# Reading a nanobody interface with a protein tyrosine phosphatase

A tryptophan on a helix, its broad ring system next door to an aspartate, is the landmark of this binding site. The target is a protein tyrosine phosphatase, and the binder is a nanobody of 122 residues. All structures and binding outcomes here are computed predictions, and none comes from an experiment.

Target sequence: MMTKVLFVCMGNICRSPSAEGVFRHLVNDAGLGDVVRIDSAGTHAYHIGEAPDARALAAARKRGYDITHCEARQVTAEDFRDFDLILAMDWDNLSAMQQQCPKAYQHKLMLLMRFANEFEEATVPDPYYGGPEGFGKVLDYIEDACQGVLELVRKRATQYQAA

Starting nanobody: EVQLVESGGGLVQPGGSLTLSCAASGSISSILAMAWYRQAPGKKRELVAGILYNGYALYMDSVKGRFTISRDNAKNSVYLQMNSLRAEDTAVYYCAAYKYPSSFSGDGREYWGQGTLVTVSS

Co-folded model of the target and the binder:
């Protein structure tokens, strides 16, 4: 059985493709690539069709993450139905999704940083308008939280296999 | 420019109840969400419950079913009803507020109260 995880930020060019890349690396390294589906999307349409921001690409590459395949897209109604975990980067992302998410699926919406073990912050700050060091900090937060998400999906994979 | 004032903390026996209140004042337009965090001695601060301006609430697993977050938008206040309190709920509880970004500057602004102590002693 497949666990489907969607990472969501505003434009899908900075935070959410970075989270997709980090989590894909962790899932593949854990041998779970066949039982986890990973994607990312944005709450807004500003950047649909664009590759990740060059600063996000550079920061990810420096740490060994490949996000060159990501292409910005907007969250769709099908995403709320089809994904099991829908992880917002911040309260703005969560609010935007909650407004369009059918009530039956709203339980899937969570803040990514809920899964963090080292950082206390509830949100991943938007690095778009900041200096270049902000992209490294975003990856620090995302790496921490994605380890927690990995443990959740690992537990679900074990439960399915035990059946 | 947002000021948050918590109240309602105190000493309570296990199984007891408390209601925490947090009032926001100052430049309070565009507050999108309010939340309660807690920090026990020697532990990291953790999100307990959050609530969007439209009433959508979320909770950490260990308090779900025992705690209820609510808000009064007319007073720009958030409340945390804590029932069936346990020793592990002992912490300083902090109110936080998040404002919607008013421009493409990108920075959502967050504000914190000074905290209110809740002690659950057996």

Residues are numbered sequentially along each chain, without an antibody numbering scheme. In the starting model, that tryptophan, the target's Trp91, meets all three of the nanobody's binding loops: CDR1, CDR2 and CDR3. Each mutant is compared with the parent, meaning the best design so far.

## S105M

Q: Does S105M make the nanobody bind better?

A: No, it is predicted to bind worse. The binder's Ser105, in CDR3, only grazes the target's Tyr129. Methionine is longer and greasier, but the mutant has no reliable pose, so contacts cannot explain the loss. The parent stays.

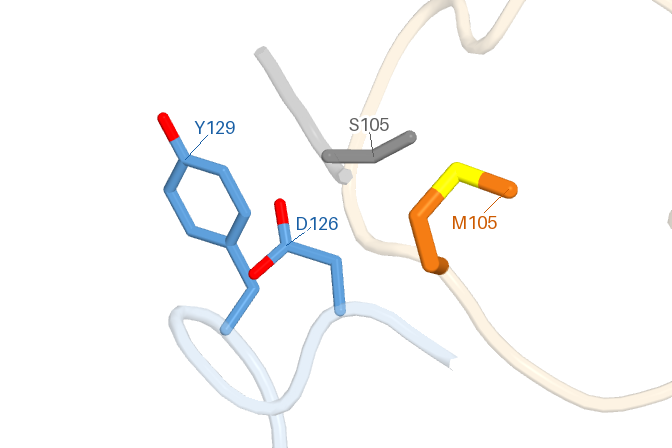
S105M laid onto the parent's pose near target Asp126 and Tyr129, with the old side chain gray, the new one orange and target residues blue. In every panel, a dashed line is a polar contact in that particular model; the discussion ignores those that don't recur across predictions.

## Y98W+S105V

Q: Does Y98W+S105V improve the fit at the interface?

A: No, modelled binding worsens. In the parent's CDR3, Tyr98 rests against target Trp91 and Ser105 brushes target Tyr129. With a larger ring at one position and a branched side chain at the other, the binder cannot be placed with confidence. Neither edit can be blamed alone, and both are dropped.

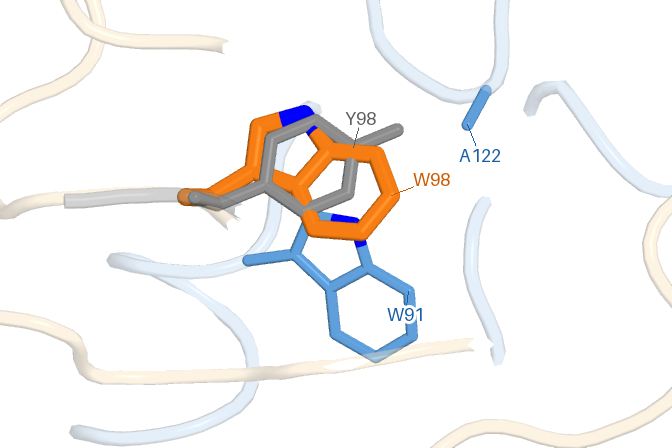
The Y98W edit with target Trp91 and Ala122.

## G50P

Q: Is G50P a favorable change for binding?

A: No, the prediction is unfavorable. The binder's Gly50, in CDR2, lies just within reach of target Trp91. Proline restricts the backbone and removes its amide hydrogen, which may distort this segment, though there is no dependable pose to check. Glycine stays.

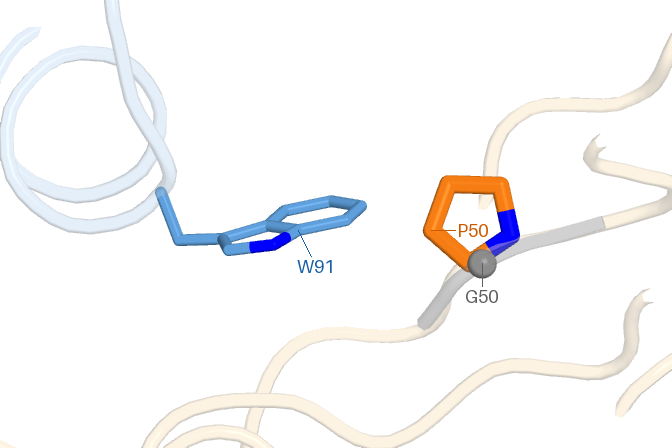
G50P beside target Trp91.

## F104L+S105Y

Q: What does F104L+S105Y do to the interaction?

A: It is predicted to tighten it greatly. In the parent's CDR3, Phe104 has no lasting contact and Ser105 hardly reaches the target. Now Leu104 sits against target Met10 and Tyr46, while Tyr105 nestles against target Met10, Tyr128 and Tyr129 and hydrogen-bonds to His47.

The binder's neighboring residues join in. The Gly106 backbone hydrogen-bonds to target Asp126, and Asp107 touches target Pro125 and bonds to the Asp126 backbone. Binder Leu58, however, eases away from target Trp91. The gain probably comes from engaging a patch rich in aromatic side chains, although this mutant cannot divide the credit between its edits. Both are carried forward.

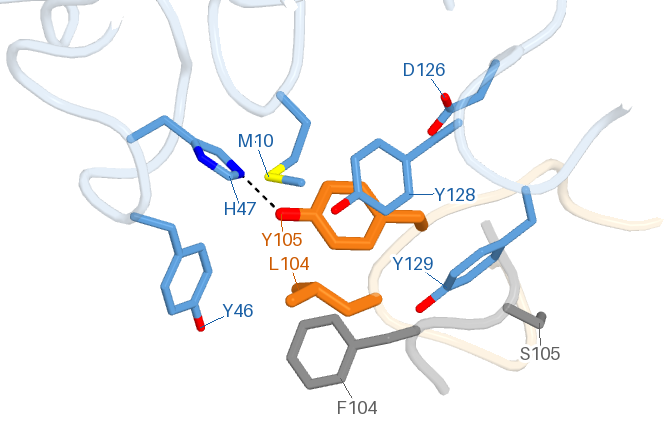
F104L+S105Y among target Met10, Tyr46, His47, Asp126, Tyr128 and Tyr129.

## L32H

Q: Would the L32H mutant bind better or worse than the parent?

A: Far worse, by prediction. The binder's Leu32, in CDR1, lies along the target helix at Trp91, Asp92 and Ser95. The histidine mutant yields no trustworthy pose. A flat, polar ring may be a poor substitute for leucine's nonpolar surface here, and leucine is kept.

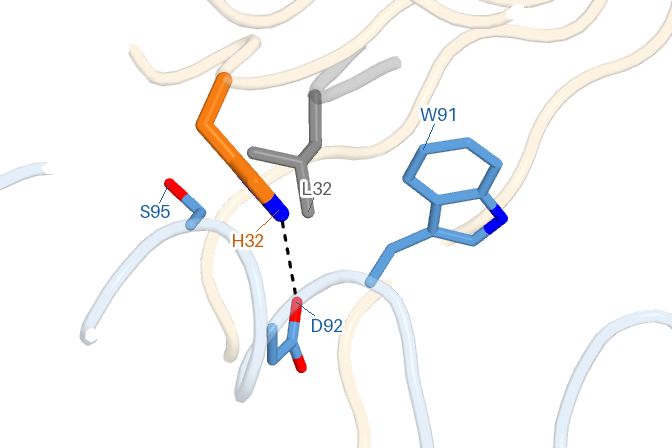
L32H with target Trp91, Asp92 and Ser95.

## L52Y

Q: Does L52Y strengthen binding?

A: No, computed binding is much weaker. The binder's Leu52, in CDR2, fits against target Trp91, Ser95 and Gln98. Tyrosine leaves the pose uncertain, perhaps because its long, rigid ring cannot use the same space. The edit is discarded.

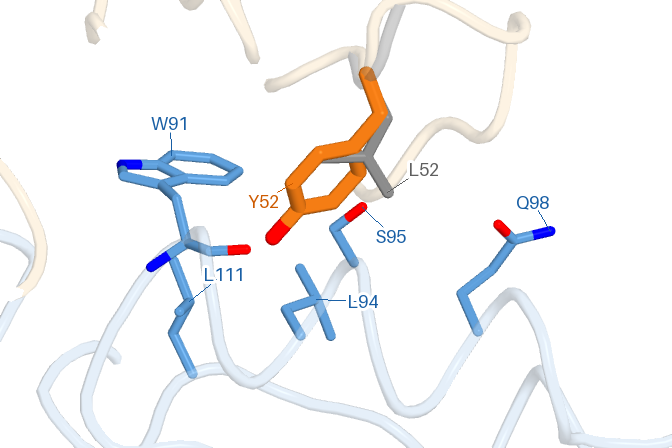
L52Y laid onto the parent's pose, with target Trp91, Leu94, Ser95, Gln98 and Leu111.

## Y56F

Q: Does Y56F improve complementarity with the target?

A: Yes, predicted binding improves. The binder's Tyr56, in CDR2, leans on target Gln98 and Gln106 and hydrogen-bonds to the Gln106 backbone. Phenylalanine keeps the packing and gives up the bond.

A hydroxyl must shed water to enter an interface, and its new hydrogen bond does not always repay that cost. That may be the case here, though the contacts alone do not explain the gain. Phe56 joins the parent.

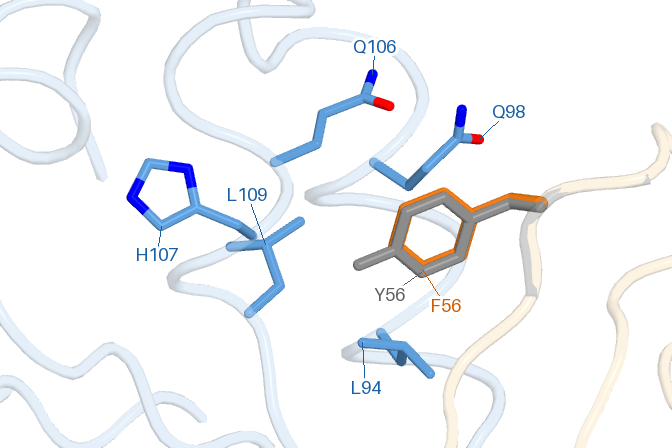
Y56F near target Leu94, Gln98, Gln106, His107 and Leu109.

## A33K

Q: Could you say whether A33K favors binding?

A: It is predicted to be strongly unfavorable. The binder's Ala33, in CDR1, sets its small side chain against target Trp91. Lysine brings length and charge where there is probably little room for either, and no convincing pose emerges. Alanine remains.

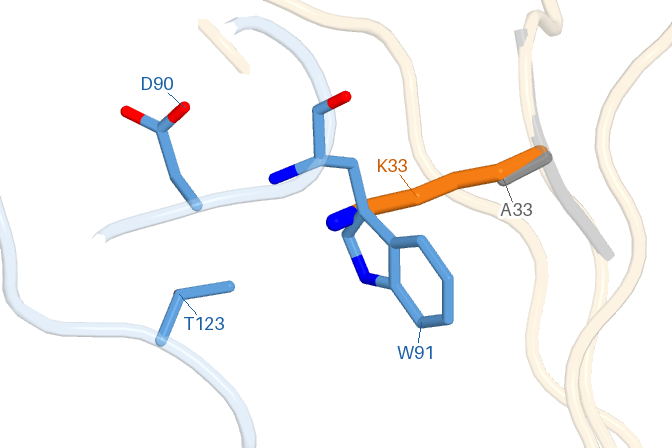
A33K laid onto the parent's pose, with target Asp90, Trp91 and Thr123.

## D107Q

Q: How does D107Q affect the interaction?

A: The modelled interaction holds about steady. The binder's Asp107, in CDR3, sits near the like charge of target Asp90. Glutamine removes that pairing, keeps the contact with target Pro125 and the bond to the Asp126 backbone, and adds packing against Asp126. Meanwhile, binder Gly106 loses its hydrogen bond to Asp126. These changes may cancel out, and the parent keeps aspartate.

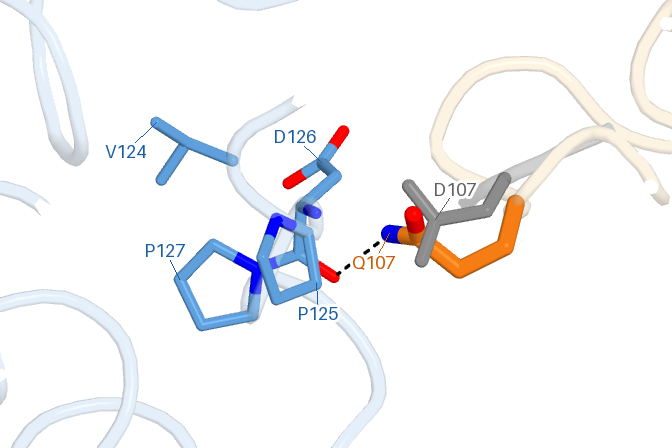
D107Q alongside target Val124, Pro125, Asp126 and Pro127.

## L58M

Q: Would L58M bind better or worse than the parent?

A: It is expected to bind worse. The binder's Leu58, in CDR2, only skims target Trp91 and Leu94, whereas methionine presses against both and reaches Leu111. The added contacts do not account for the result, although holding a flexible side chain still may carry a cost. Leucine stays.

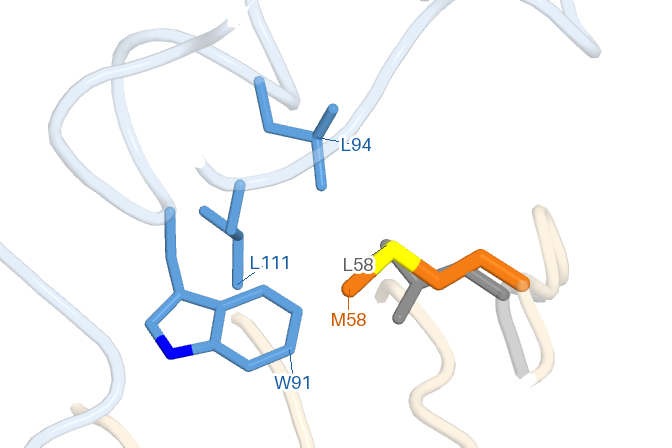
L58M with target Trp91, Leu94 and Leu111.

## L52R

Q: Does L52R help the nanobody bind?

A: No, predicted binding falls sharply. Arginine replaces the CDR2 leucine that lies against target Trp91, Ser95 and Gln98, and the mutant has no reliable placement. Both arginine and tyrosine are larger and more polar than leucine, which suggests that this position suits a compact hydrophobic residue. The parent is unchanged.

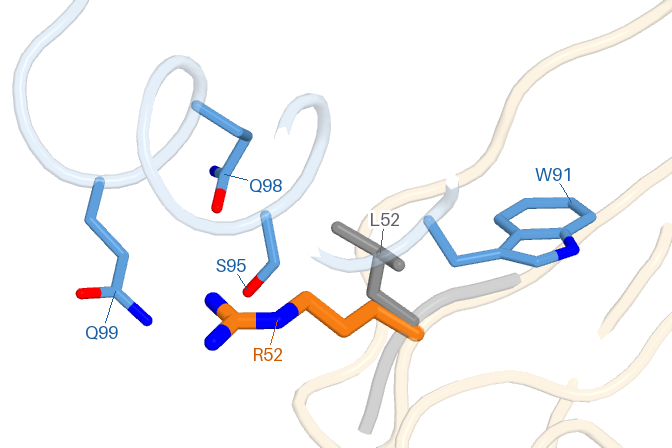
L52R laid onto the parent's pose, with target Trp91, Ser95, Gln98 and Gln99.

## Y100R

Q: Does Y100R make the two surfaces a better match?

A: Yes, computed binding improves. At this CDR3 position, tyrosine and arginine alike only graze target Asp92, and the binder's Pro101 loses its packing there after the edit. The contacts therefore offer no clear explanation. Longer-range attraction between arginine and the acidic Asp92 is plausible, but no salt bridge appears. Arg100 is carried forward.

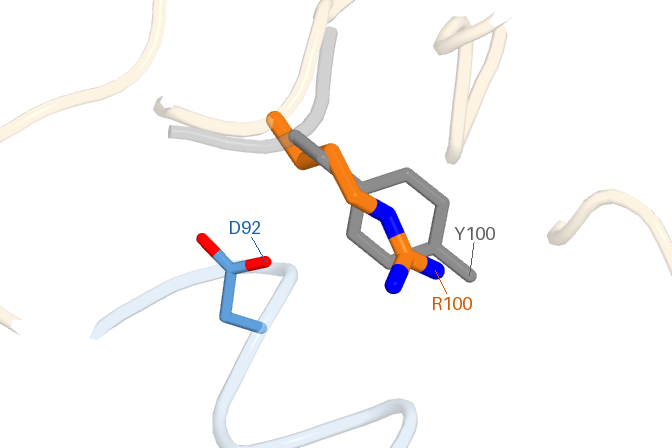
Y100R near target Asp92.

## Y98L

Q: Is Y98L a favorable edit?

A: No, it is highly unfavorable in the prediction. The binder's Tyr98, in CDR3, contacts target Trp91 and Asp92 and hydrogen-bonds to the latter. Leucine retains only the Trp91 contact, and binder Leu32 also loses its hold on target Ser95. Tyrosine seems to suit both neighbors, offering a ring to the tryptophan and a hydroxyl to the aspartate. It stays.

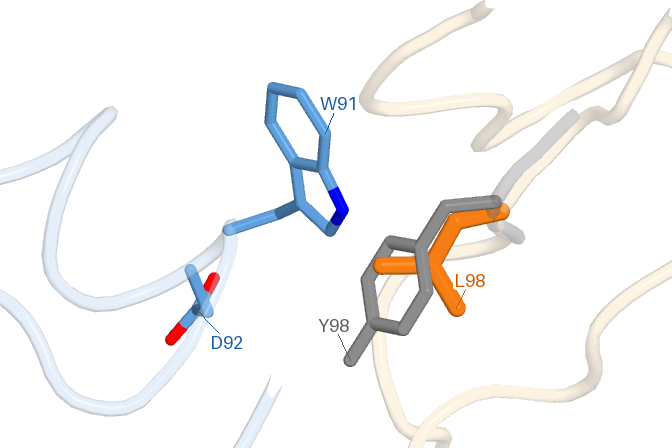
Y98L with target Trp91 and Asp92.

## R100Y+Y105I

Q: What happens to the interaction with R100Y+Y105I?

A: It is predicted to loosen greatly. In CDR3, Tyr100 settles against target Asp92, which arginine only brushes, but Ile105 keeps none of tyrosine's contacts with target Met10, His47, Tyr128 and Tyr129.

The pose also shifts. Binder Ser102 gains hydrogen bonds to target Asp92, while binder Tyr98 lets go of that residue and binder Leu104 leaves target Tyr46. Losing the ring at 105 probably matters, but the other edit undoes an earlier improvement, so both may contribute. Neither is kept.

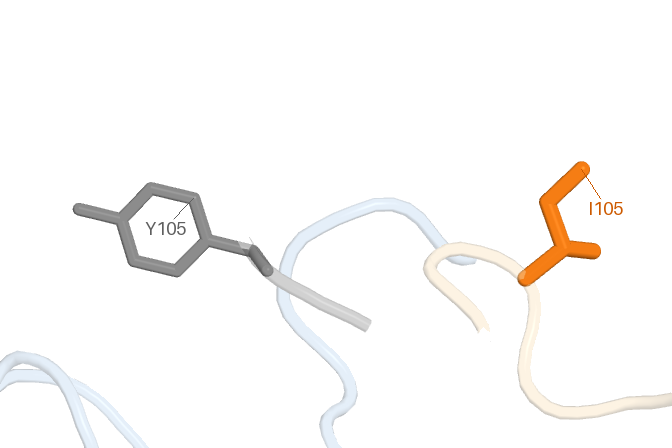
The Y105I edit, with the parent laid onto the new pose and no target residue near enough to draw.

## F56Y

Q: Would F56Y bind better or worse than the parent?

A: Worse, according to the model. In this parent, Phe56 of CDR2 touches target Leu94 as well as Gln98 and Gln106. Tyrosine regains the hydrogen bond to the Gln106 backbone but loses Leu94. The comparison has now run in both directions, and it suggests that a plain ring sits more comfortably here. Phenylalanine remains.

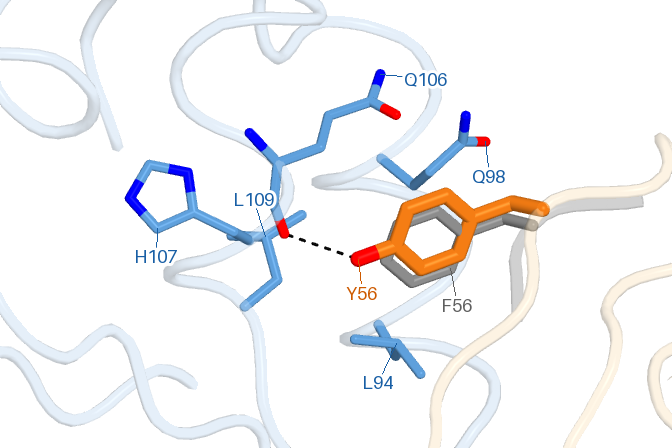
F56Y near target Leu94, Gln98, Gln106, His107 and Leu109.

## Y105M

Q: Does Y105M make binding better?

A: No, predicted binding is weaker. The binder's Tyr105 lies against target Met10, Tyr128 and Tyr129 and bonds to His47, whereas methionine merely skims Tyr129. Binder Gly106 also loses its backbone bond to target Asp126. This single edit isolates position 105 and suggests that tyrosine both fills the patch and steadies the adjoining stretch of CDR3. The parent stands.

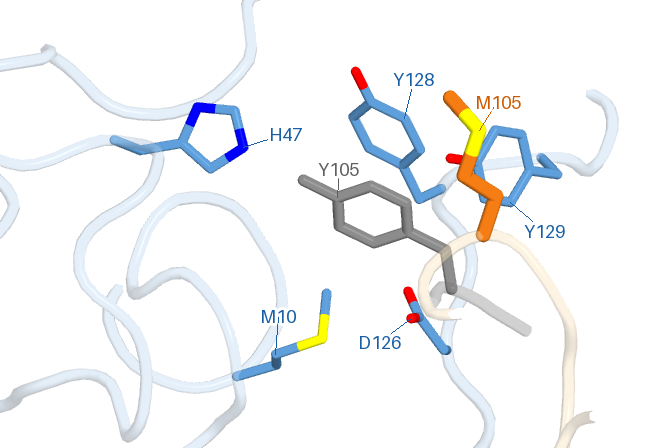
Y105M among target Met10, His47, Asp126, Tyr128 and Tyr129.

## Y56F+Y100R+F104L+S105Y

The best design overall carries Y56F+Y100R+F104L+S105Y. It is predicted to bind far better than the starting nanobody, and its interface is modelled with confidence.

Final nanobody: EVQLVESGGGLVQPGGSLTLSCAASGSISSILAMAWYRQAPGKKRELVAGILYNGFALYMDSVKGRFTISRDNAKNSVYLQMNSLRAEDTAVYYCAAYKRPSSLYGDGREYWGQGTLVTVSS

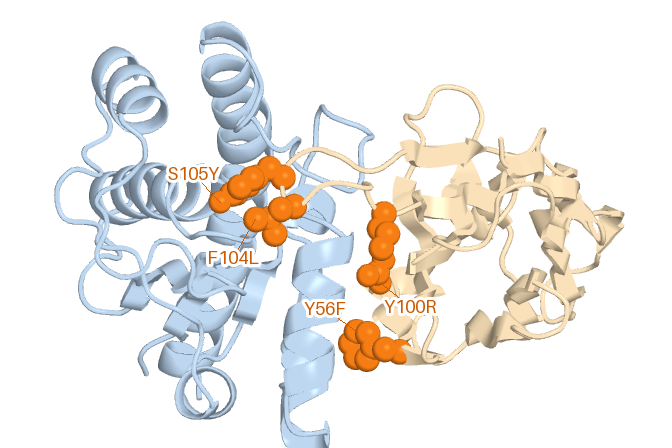
The whole final complex, with the target pale blue, the binder pale orange and side chains that differ from the start as orange spheres.

## What this target wants from a binder

Along the target helix bearing Trp91, the predictions favor compact nonpolar side chains on the binder: Leu32, Ala33 and Leu52. They also favor Tyr98, which reaches both Trp91 and Asp92 of the target. Nearby on the binder, they prefer phenylalanine to tyrosine at 56, leucine to methionine at 58, and arginine to tyrosine at 100.

At the target loops bearing Met10, His47, Tyr128 and Tyr129, the predictions favor the ring and hydroxyl of binder Tyr105. Leu104 accompanies it but is never tested alone, and position 107 accepts aspartate or glutamine about equally. The framework adds modelled salt bridges, from binder Arg45 to target Glu120 and from binder Asp61 to target Arg114, whose importance no mutant tests.

The predictions disfavor larger or more polar replacements at binder positions 32, 33 and 52, proline at 50, and the loss of tyrosine at 98 or 105. They also caution against judging an edit by added contacts, since extra packing at 58 and an extra hydrogen bond at 56 each come with weaker predicted binding.